The surface that this nanobody covered was a largely helical stretch near the C-terminus of a DUF4160 domain-containing protein from Pseudomonadota. It offered greasy side chains right beside a cluster of charged ones. Every structure here was modelled and every outcome computed, so each effect on binding is a prediction, with no measurement behind it.

The target sequence was: MLPFRLTVLRVVGLRFHFYSDEGTEPAHIHVDAGDAECKFWLSPVALARNRGMSAVDIRKIERLVYEYQVFLLEKYDDFQRQ

The starting nanobody was: DVQLVESGGGVVQPGGSLRLSCVASGYTVSKRSNGWYRQAPGKEREKVAHILRNGRTLYADSAKGRFTISRDESKNTVYLQMNSLRPEDTAAYYCRALDPEEIVVYWGQGTLVTVSS

Predicted starting complex, target first:
């Protein structure tokens, strides 16, 4: 099966999602806006990778990831169980 | 209707212990994420501990090693065991429930914890 994205939250033009084929990494979330994307660890919240987000956007996304941390972890755990 | 009622707050000396209870009604505690937040005077409300539906726990750095979150389905109650209490732990403590399917958050009314000599 080809990899696909599972969107779990859309907020202020940002899409929070998981990829279907990610392996055994610690709990994390992908965020994109247009052509830019980044990845955050969820426990604890920390930037893992940034591809094209500005510093201002990263700060905004980090605040949102922290605000939604429990929800995102619940969805991550659901997704990992299948 | 979801309701959360906290209890177990009080005045305790530094180094002491308290157990906070949050009795839930309108849902089963294992079917939602449950947690504890606190707010000290003049400070923002902060996350203390959470227990997710599958049992995963999260703790603030300030709580790690001293506080333990747990739940008891038979009493439909979420607990926060607080050990080695410090004056910095003085705050109003709030129980929180998250329904991740509806993205709805519920709060209790709070219970006051005072740690002083």
């Amino acid at each position: 099966m080809l990899p696909f994205r599972l969107t779990v939250l859309r907020v202020v033009g940002l899409r929070f999602h998981f990829y279907s084929d990610e392996g055994t990494e610690p709990a994390h979330i992908h965020v994109d806006a247009g052509d830019a994307e980044c990845k955050f660890w969820l426990s604890p919240v920390a930037l893992a990778r940034n591809r094209g987000m500005s510093a201002v956007d990263i700060r905004k996304i980090e605040r949102l990831v922290y605000e939604y941390q429990v929800f995102l972890l619940e969805k991550y755990d659901d997704f990992q169980r299948q | 209707d979801v309701q959360l009622v906290e209890s177990g707050g009080g005045v305790v000396q530094p180094g002491g212990s308290l157990r906070l209870s949050c009795v839930a009604s309108g849902y089963t505690v294992s079917k939602r994420s449950n947690g504890w937040y606190r707010q000290a005077p003049g400070k923002e409300r902060e996350k203390v501990a959470h227990i997710l539906r599958n049992g995963r726990t999260l703790y603030a750095d300030s709580a790690k090693g001293r506080f333990t979150i747990s739940r008891d389905e038979s009493k439909n109650t979420v607990y926060l065991q607080m050990n080695s209490l410090r004056p910095e732990d003085t705050a109003a403590y709030y129980c929180r429930a998250l329904d991740p399917e509806e993205i709805v958050v519920y709060w209790g009314q709070g219970t006051l914890v005072t740690v002083s000599s």

Numbering ran sequentially along each chain, without an antibody scheme. At the start, the binder's H50, L52, L58, L98, P100 and I103 lay over the target's hydrophobic V70, F71 and L73. The target's E74 was surrounded by the binder's S33, L52, R53 and P100. Salt bridges linked binder R53 to target E74 and D78, binder R56 to target D77, and binder E101 to target K75. From the framework, K47 hydrogen-bonded to the backbone of the target's Y66. All substitutions were made in the binder, each mutant being built on the best design so far, which I'll call the working design.

With I103->N, in CDR3, the predicted association with the target seemed to hold. Asparagine rested against the target's F71 as isoleucine had, suggesting that this contact did not need a hydrophobic partner. The binder gained small contacts with the target's Q69, V70 and K75 but lost the salt bridge from its E101. The starting sequence remained the working design.

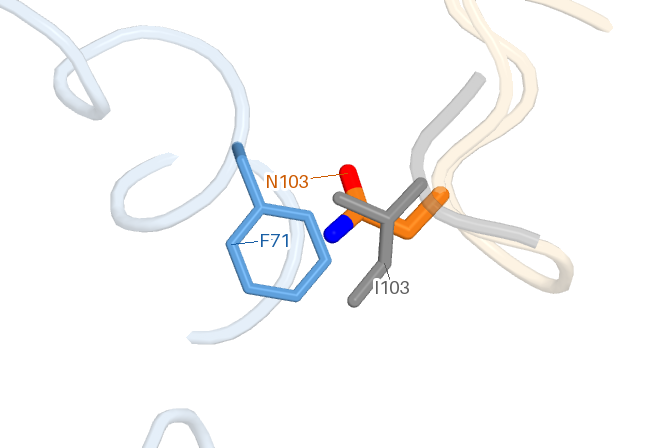
I103->N beside the target's F71, with the old side chain in gray, the new one in orange and target residues in blue. The close-ups each come from a single predicted structure, whose polar contacts are dashed; the text follows the consensus of the predictions, so the two can differ.

If L52->F was made, in CDR2, binding was predicted to be poorer. Leucine had fitted against the target's L73 and E74, whereas the phenylalanine mutant could not be placed reliably. Both residues are hydrophobic, so the ring's shape may have been the trouble. Leucine stayed.

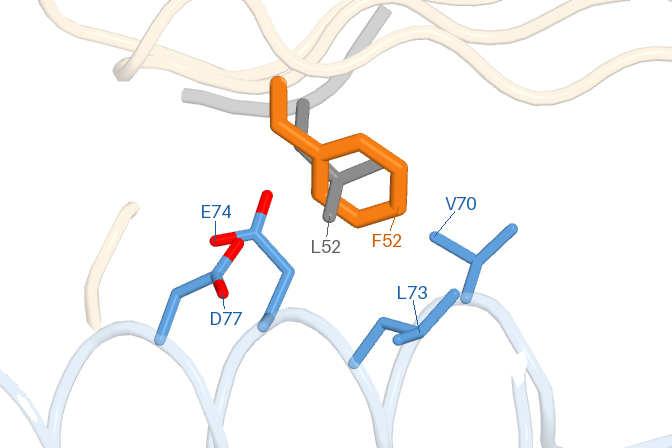
L52->F with the target's V70, L73, E74 and D77.

It seemed from the model that the S33->A + N54->P + R96->G mutant bound less strongly than the working design. Alanine kept serine's contact with the target's E74. Proline still touched the target's D77 but could not supply asparagine's hydrogen bond, and glycine gave up a marginal contact with the target's V70. The binder's L98 also came away from the target's F71. No one substitution could be blamed, and the set was dropped.

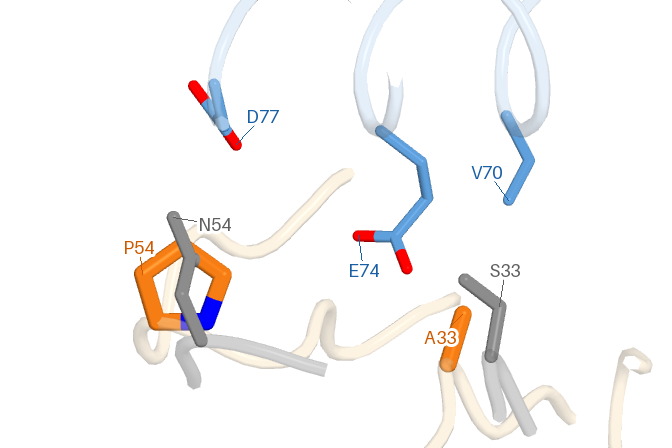
N54->P and S33->A with the target's V70, E74 and D77.

The L52->Q mutant looked, in the prediction, like a far worse binder, and was discarded. No convincing complex emerged. Leucine's packing against the target's L73 and E74 presumably needed a compact nonpolar group, which neither a flexible amide nor the earlier ring had provided.

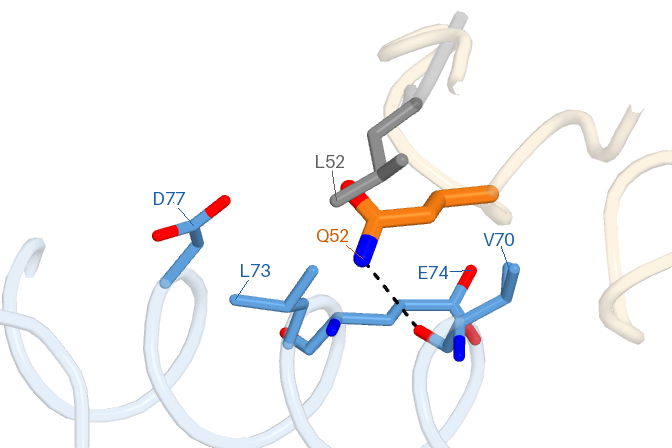
L52->Q with the target's V70, L73, E74 and D77.

For S33->W + R53->S + L58->I, predicted affinity fell steeply, and the working design stood. The binding mode was too uncertain to read. Tryptophan may have crowded the target's E74, serine could not replace arginine's salt bridges to E74 and D78, and isoleucine reshaped the side chain that had met the target's L73.

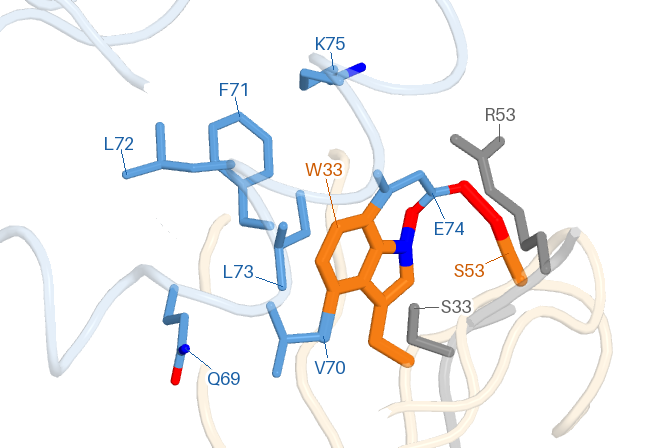
S33->W and R53->S beside the target's helix from Q69 to K75.

With R53->Y + L58->H + L98->G, the modelled association seemed to deteriorate badly. Again there was no trustworthy pose. The mutant lacked the positive charge facing the target's E74 and D78, along with the leucines that had covered its L73, V70 and F71. Any of those losses could have mattered, and none of the substitutions was kept.

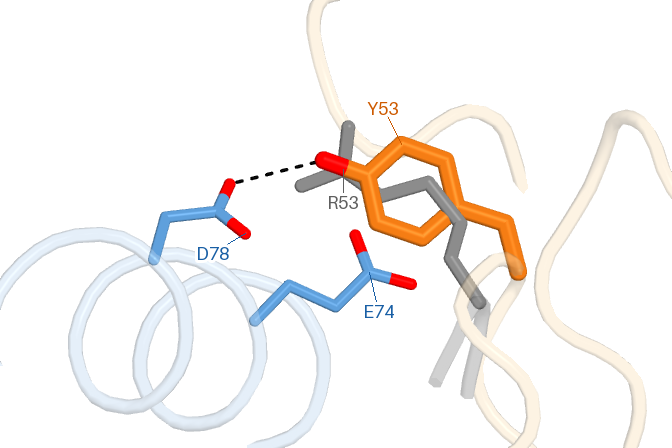
R53->Y with the target's E74 and D78.

If S33->A was made alone, in CDR1, binding was predicted to be better, and this became the working design. Alanine sat against the target's E74 just as serine had, so the contacts did not explain the gain. Perhaps a methyl group was easier to bury there than a hydroxyl. The earlier setback that included this alanine now pointed toward its companions, N54->P and R96->G.

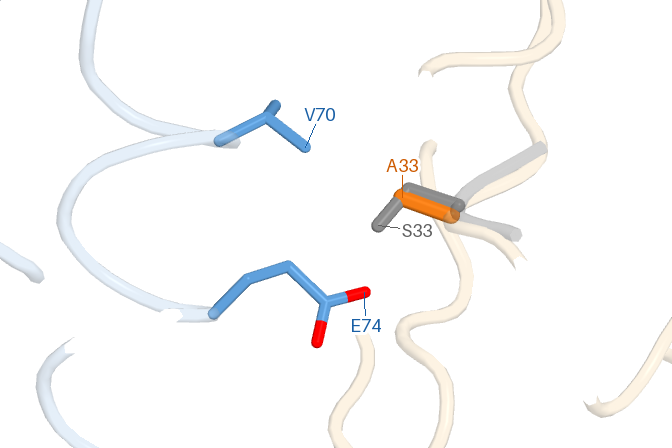
S33->A with the target's V70 and E74.

It seemed that the H50->P + P100->V + I103->N mutant bound more strongly in the model, and all three were carried forward. Proline, in CDR2, took over histidine's contact with the target's V70, a reasonable match of nonpolar surfaces. In CDR3, valine lay against the target's E74 and K75 where proline had met F71 and E74, while asparagine stayed on F71. The binder's K47 reached the target's Q69 and its R56 hydrogen-bonded to the target's S43, though CDR2 lost some packing on L73 and D77. Since I103->N had been neutral earlier, the gain plausibly involved position 50 or 100.

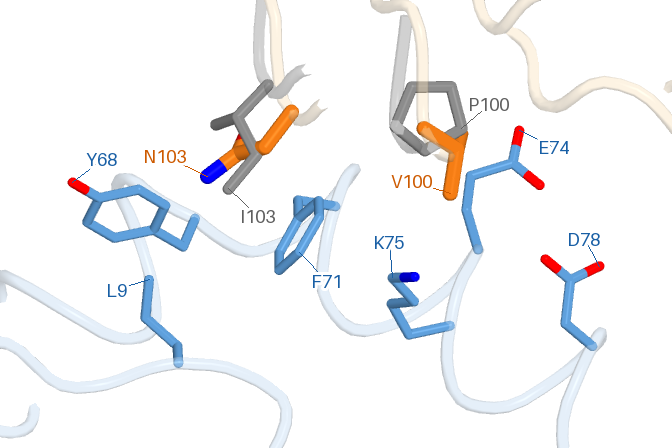
P100->V and I103->N with target residues including Y68, F71, E74 and K75.

The L52->Y + R53->N + R56->V mutant looked like a much weaker binder by prediction, and was set aside. It found no dependable placement. It put a ring where leucine had met the target's E74, removed the salt bridges to E74 and D78, and gave up the hydrogen-bond donor facing the target's S43.

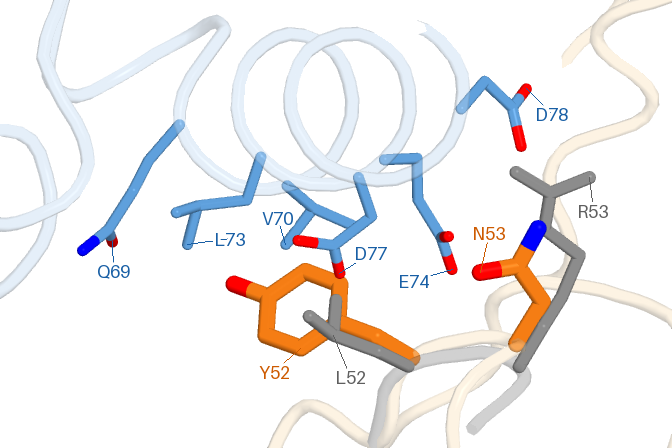
L52->Y and R53->N, laid onto the earlier design's pose, near the target's L73, E74, D77 and D78.

For L58->F + R96->F + N103->D, computed affinity fell, so the working design was unchanged. The ring at 58 kept leucine's contact with the target's L73 and extended to S43, and the ring at 96 packed on the target's V70, which arginine had only grazed. Aspartate remained against the target's F71. More packing did not account for a loss, though swapping out a positive charge and adding a negative one may have been costly near an acidic helix.

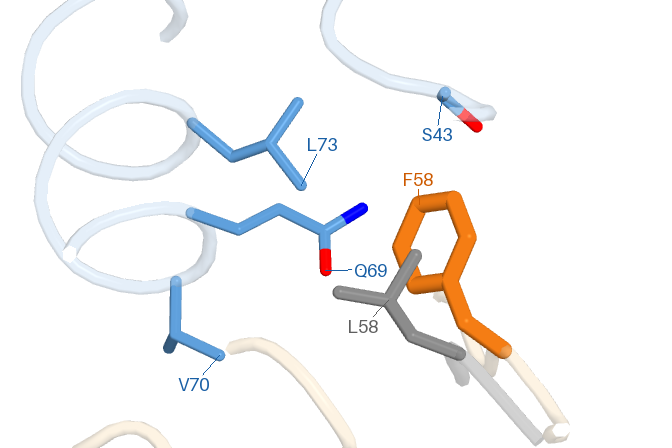
L58->F with the target's S43, Q69, V70 and L73.

With L52->H + V100->R + N103->V, the predicted association seemed to deteriorate sharply, and the mutant was dropped. Its pose was unresolved. Histidine replaced the leucine on the target's E74, and valine replaced the asparagine on F71. Arginine at 100 might have paired with E74, but it also brought bulk and like charge toward the target's K75.

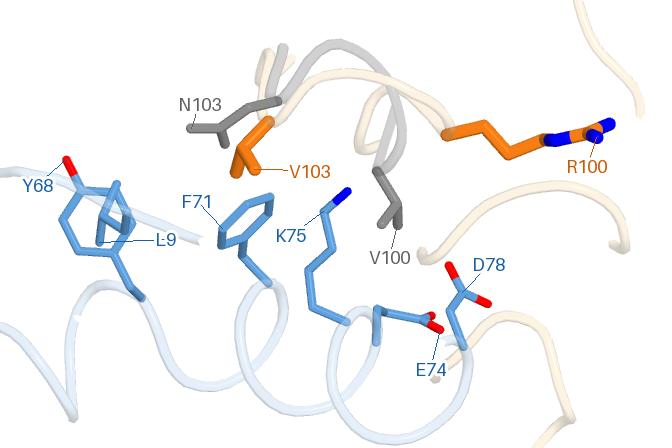
V100->R and N103->V, laid onto the earlier design's pose, near the target's F71, E74, K75 and D78.

If A33->R + L52->Y + L98->V was made, binding was expected to be far poorer, and these were not retained. The model could not settle on a complex. Two larger side chains now faced the target's E74, and crowding may have outweighed any attraction to arginine. Valine also shortened the side chain that had covered the target's V70 and F71.

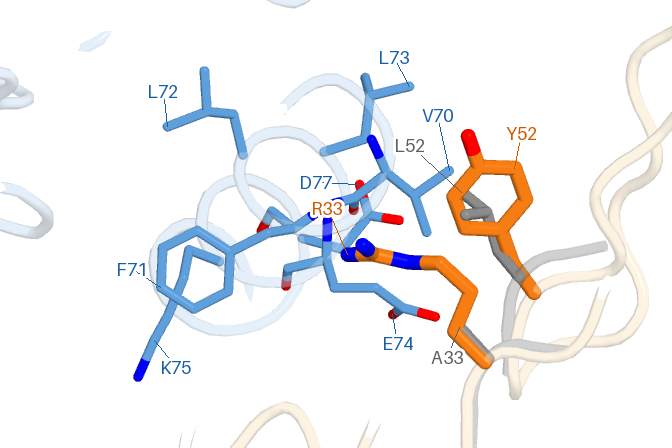
L52->Y and A33->R, laid onto the earlier design's pose, beside target residues including V70, L73 and E74.

It seemed that the L52->S + R53->S + R96->K mutant bound far less strongly, as modelled. Here the binder shifted. Both serines hydrogen-bonded to the target's E74, and lysine, replacing the arginine that had brushed V70, formed a salt bridge with the target's E67. But the salt bridges from position 53 were gone, as were the contacts of the binder's A33 with E74 and its K47 with Y66 and Q69. The new polar bonds apparently did not compensate, and the working design stayed.

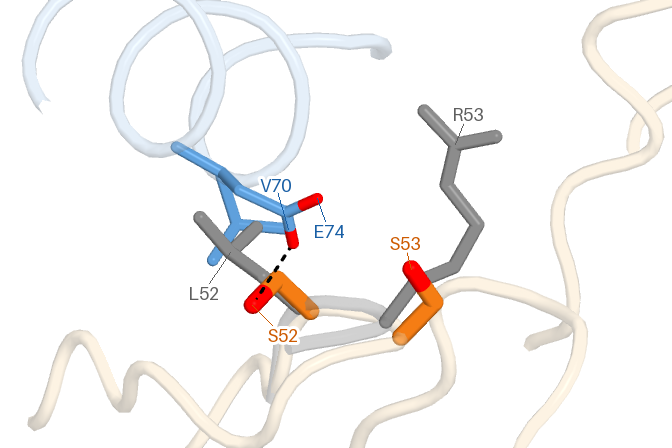
L52->S and R53->S with the target's V70 and E74, the old binder laid onto the new pose.

The A33->K + L52->S + N103->D mutant looked like a far worse binder in the calculation, and was rejected. With no credible pose, I could only infer that lysine was too long for alanine's place against the target's E74, or that serine left leucine's space unfilled. Aspartate also put a charge beside the target's F71.

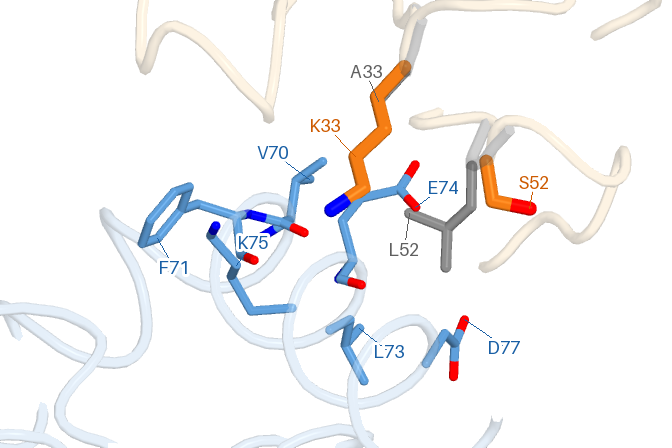
A33->K and L52->S, laid onto the earlier design's pose, near the target's V70, L73, E74 and K75.

For L52->H + N54->R + R96->F, predicted affinity fell heavily, and none was adopted. The new contacts were attractive enough. Histidine added hydrogen bonds to the target's E74 and D77, arginine turned a glancing contact with D77 into a salt bridge, and phenylalanine packed on the target's V70. However, the binder's R53 lost its salt bridge to D78, and its N103 left F71. Those established contacts may have been worth more than the new ones.

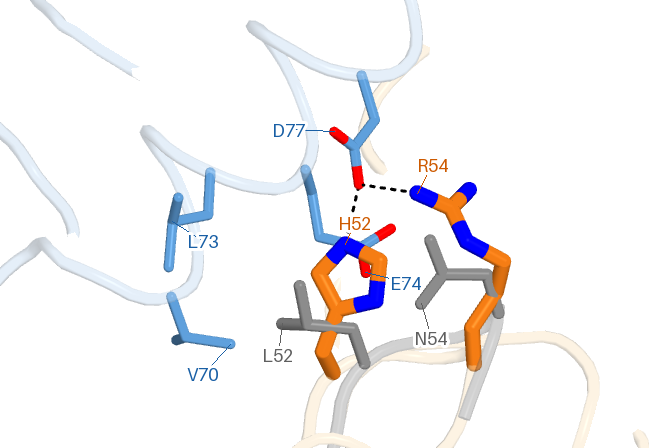
L52->H and N54->R with the target's V70, L73, E74 and D77.

With N54->S + L58->Y + D99->E, the predicted association seemed to improve, giving a new working design. Tyrosine spanned the target's L73 and S43, where leucine had reached only L73, although the binder's R56 lost its hydrogen bond to S43. Serine merely skimmed the target's D77 and R81, and position 99 had no lasting contact before or after. The ring's wider coverage was a tempting explanation, but it was not isolated, and phenylalanine had made the same contacts in a mutant that fared worse.

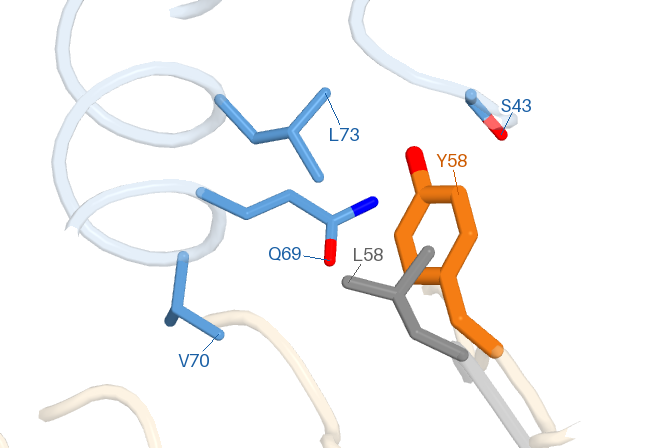
L58->Y with the target's S43, Q69, V70 and L73.

If E102->Y was made, in CDR3, binding was predicted to be comparable. Neither side chain engaged the target steadily, which probably explained the indifference. The binder's R53 came near the like charge of the target's R81, without evident cost. Glutamate was retained.

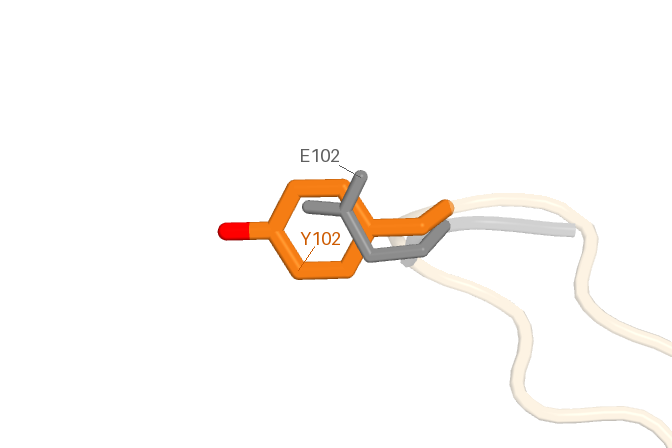
E102->Y, with no target residue close enough to be drawn.

It seemed that the T28->A + K31->S + V104->I mutant bound about as strongly as the working design in the model. These positions, two in CDR1 and one in CDR3, had no persistent contact with the target in either form. The substitutions were not carried forward.

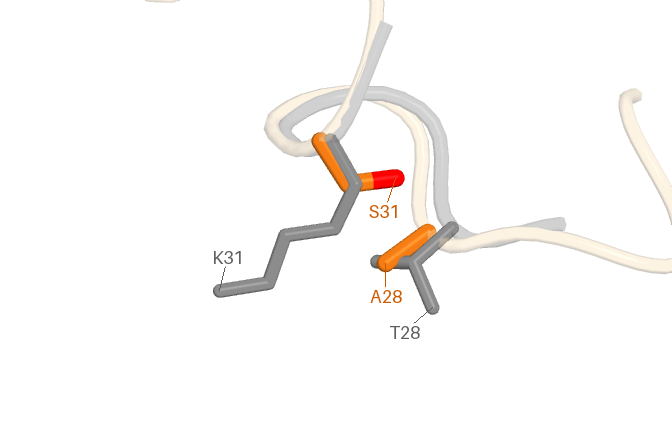
T28->A and K31->S, with no target residue near enough to show.

The R53->N + V100->H + N103->H mutant looked like a far weaker binder by prediction, and was not kept. It could not be positioned with any certainty. Asparagine lacked the charge and reach that had linked arginine to the target's E74 and D78, while histidines replaced the smaller residues on the target's E74, K75 and F71.

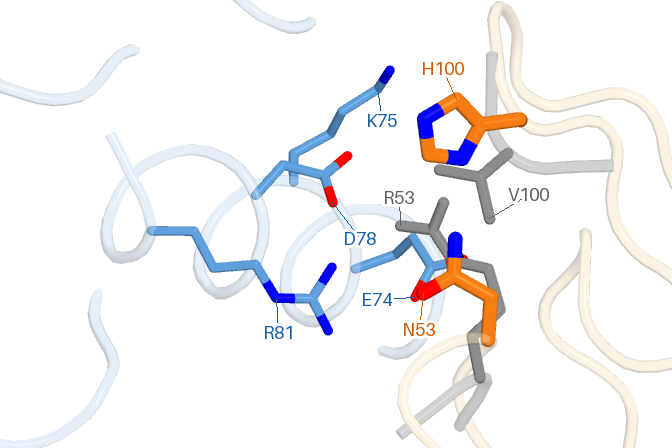
V100->H and R53->N with the target's E74, K75, D78 and R81.

The best design overall therefore carried S33->A + H50->P + N54->S + L58->Y + D99->E + P100->V + I103->N. It was predicted to bind far better than the starting nanobody, with a confidently modelled interface.

Its sequence was: DVQLVESGGGVVQPGGSLRLSCVASGYTVSKRANGWYRQAPGKEREKVAPILRSGRTYYADSAKGRFTISRDESKNTVYLQMNSLRPEDTAAYYCRALEVEENVVYWGQGTLVTVSS

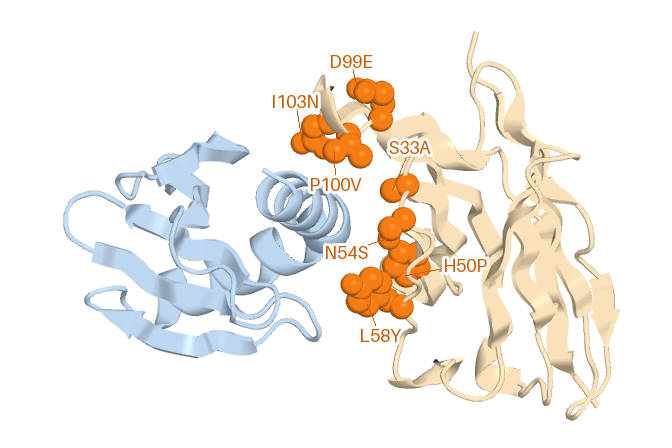
The whole final complex, with the target in pale blue, the binder in pale orange and the side chains that differ from the start as orange spheres.

So what did this target want? The predictions favored a close fit around its E74, with alanine at binder position 33, leucine at 52, valine at 100, and an arginine at 53 that bridged to both E74 and D78. Only the preferences at 33 and 52 were shown by single substitutions. Still, every mutant lacking R53 fared far worse, always alongside other changes. Next door, the predictions favored nonpolar cover, with the binder's P50 and L98 on the target's V70, L98 also on F71, and Y58 across L73 and S43. Binder position 103 accepted either isoleucine or asparagine against F71, and framework K47 held the target's Y66 and Q69.

The things to avoid, by the same predictions, were any of the tested replacements for L52, loss of the charge at 53 and, more tentatively, large side chains at 33 or 100 and changes to R96. Substitutions made only at positions out of the target's reach did little, and extra hydrogen bonds or salt bridges did not pay when the existing fit was disturbed.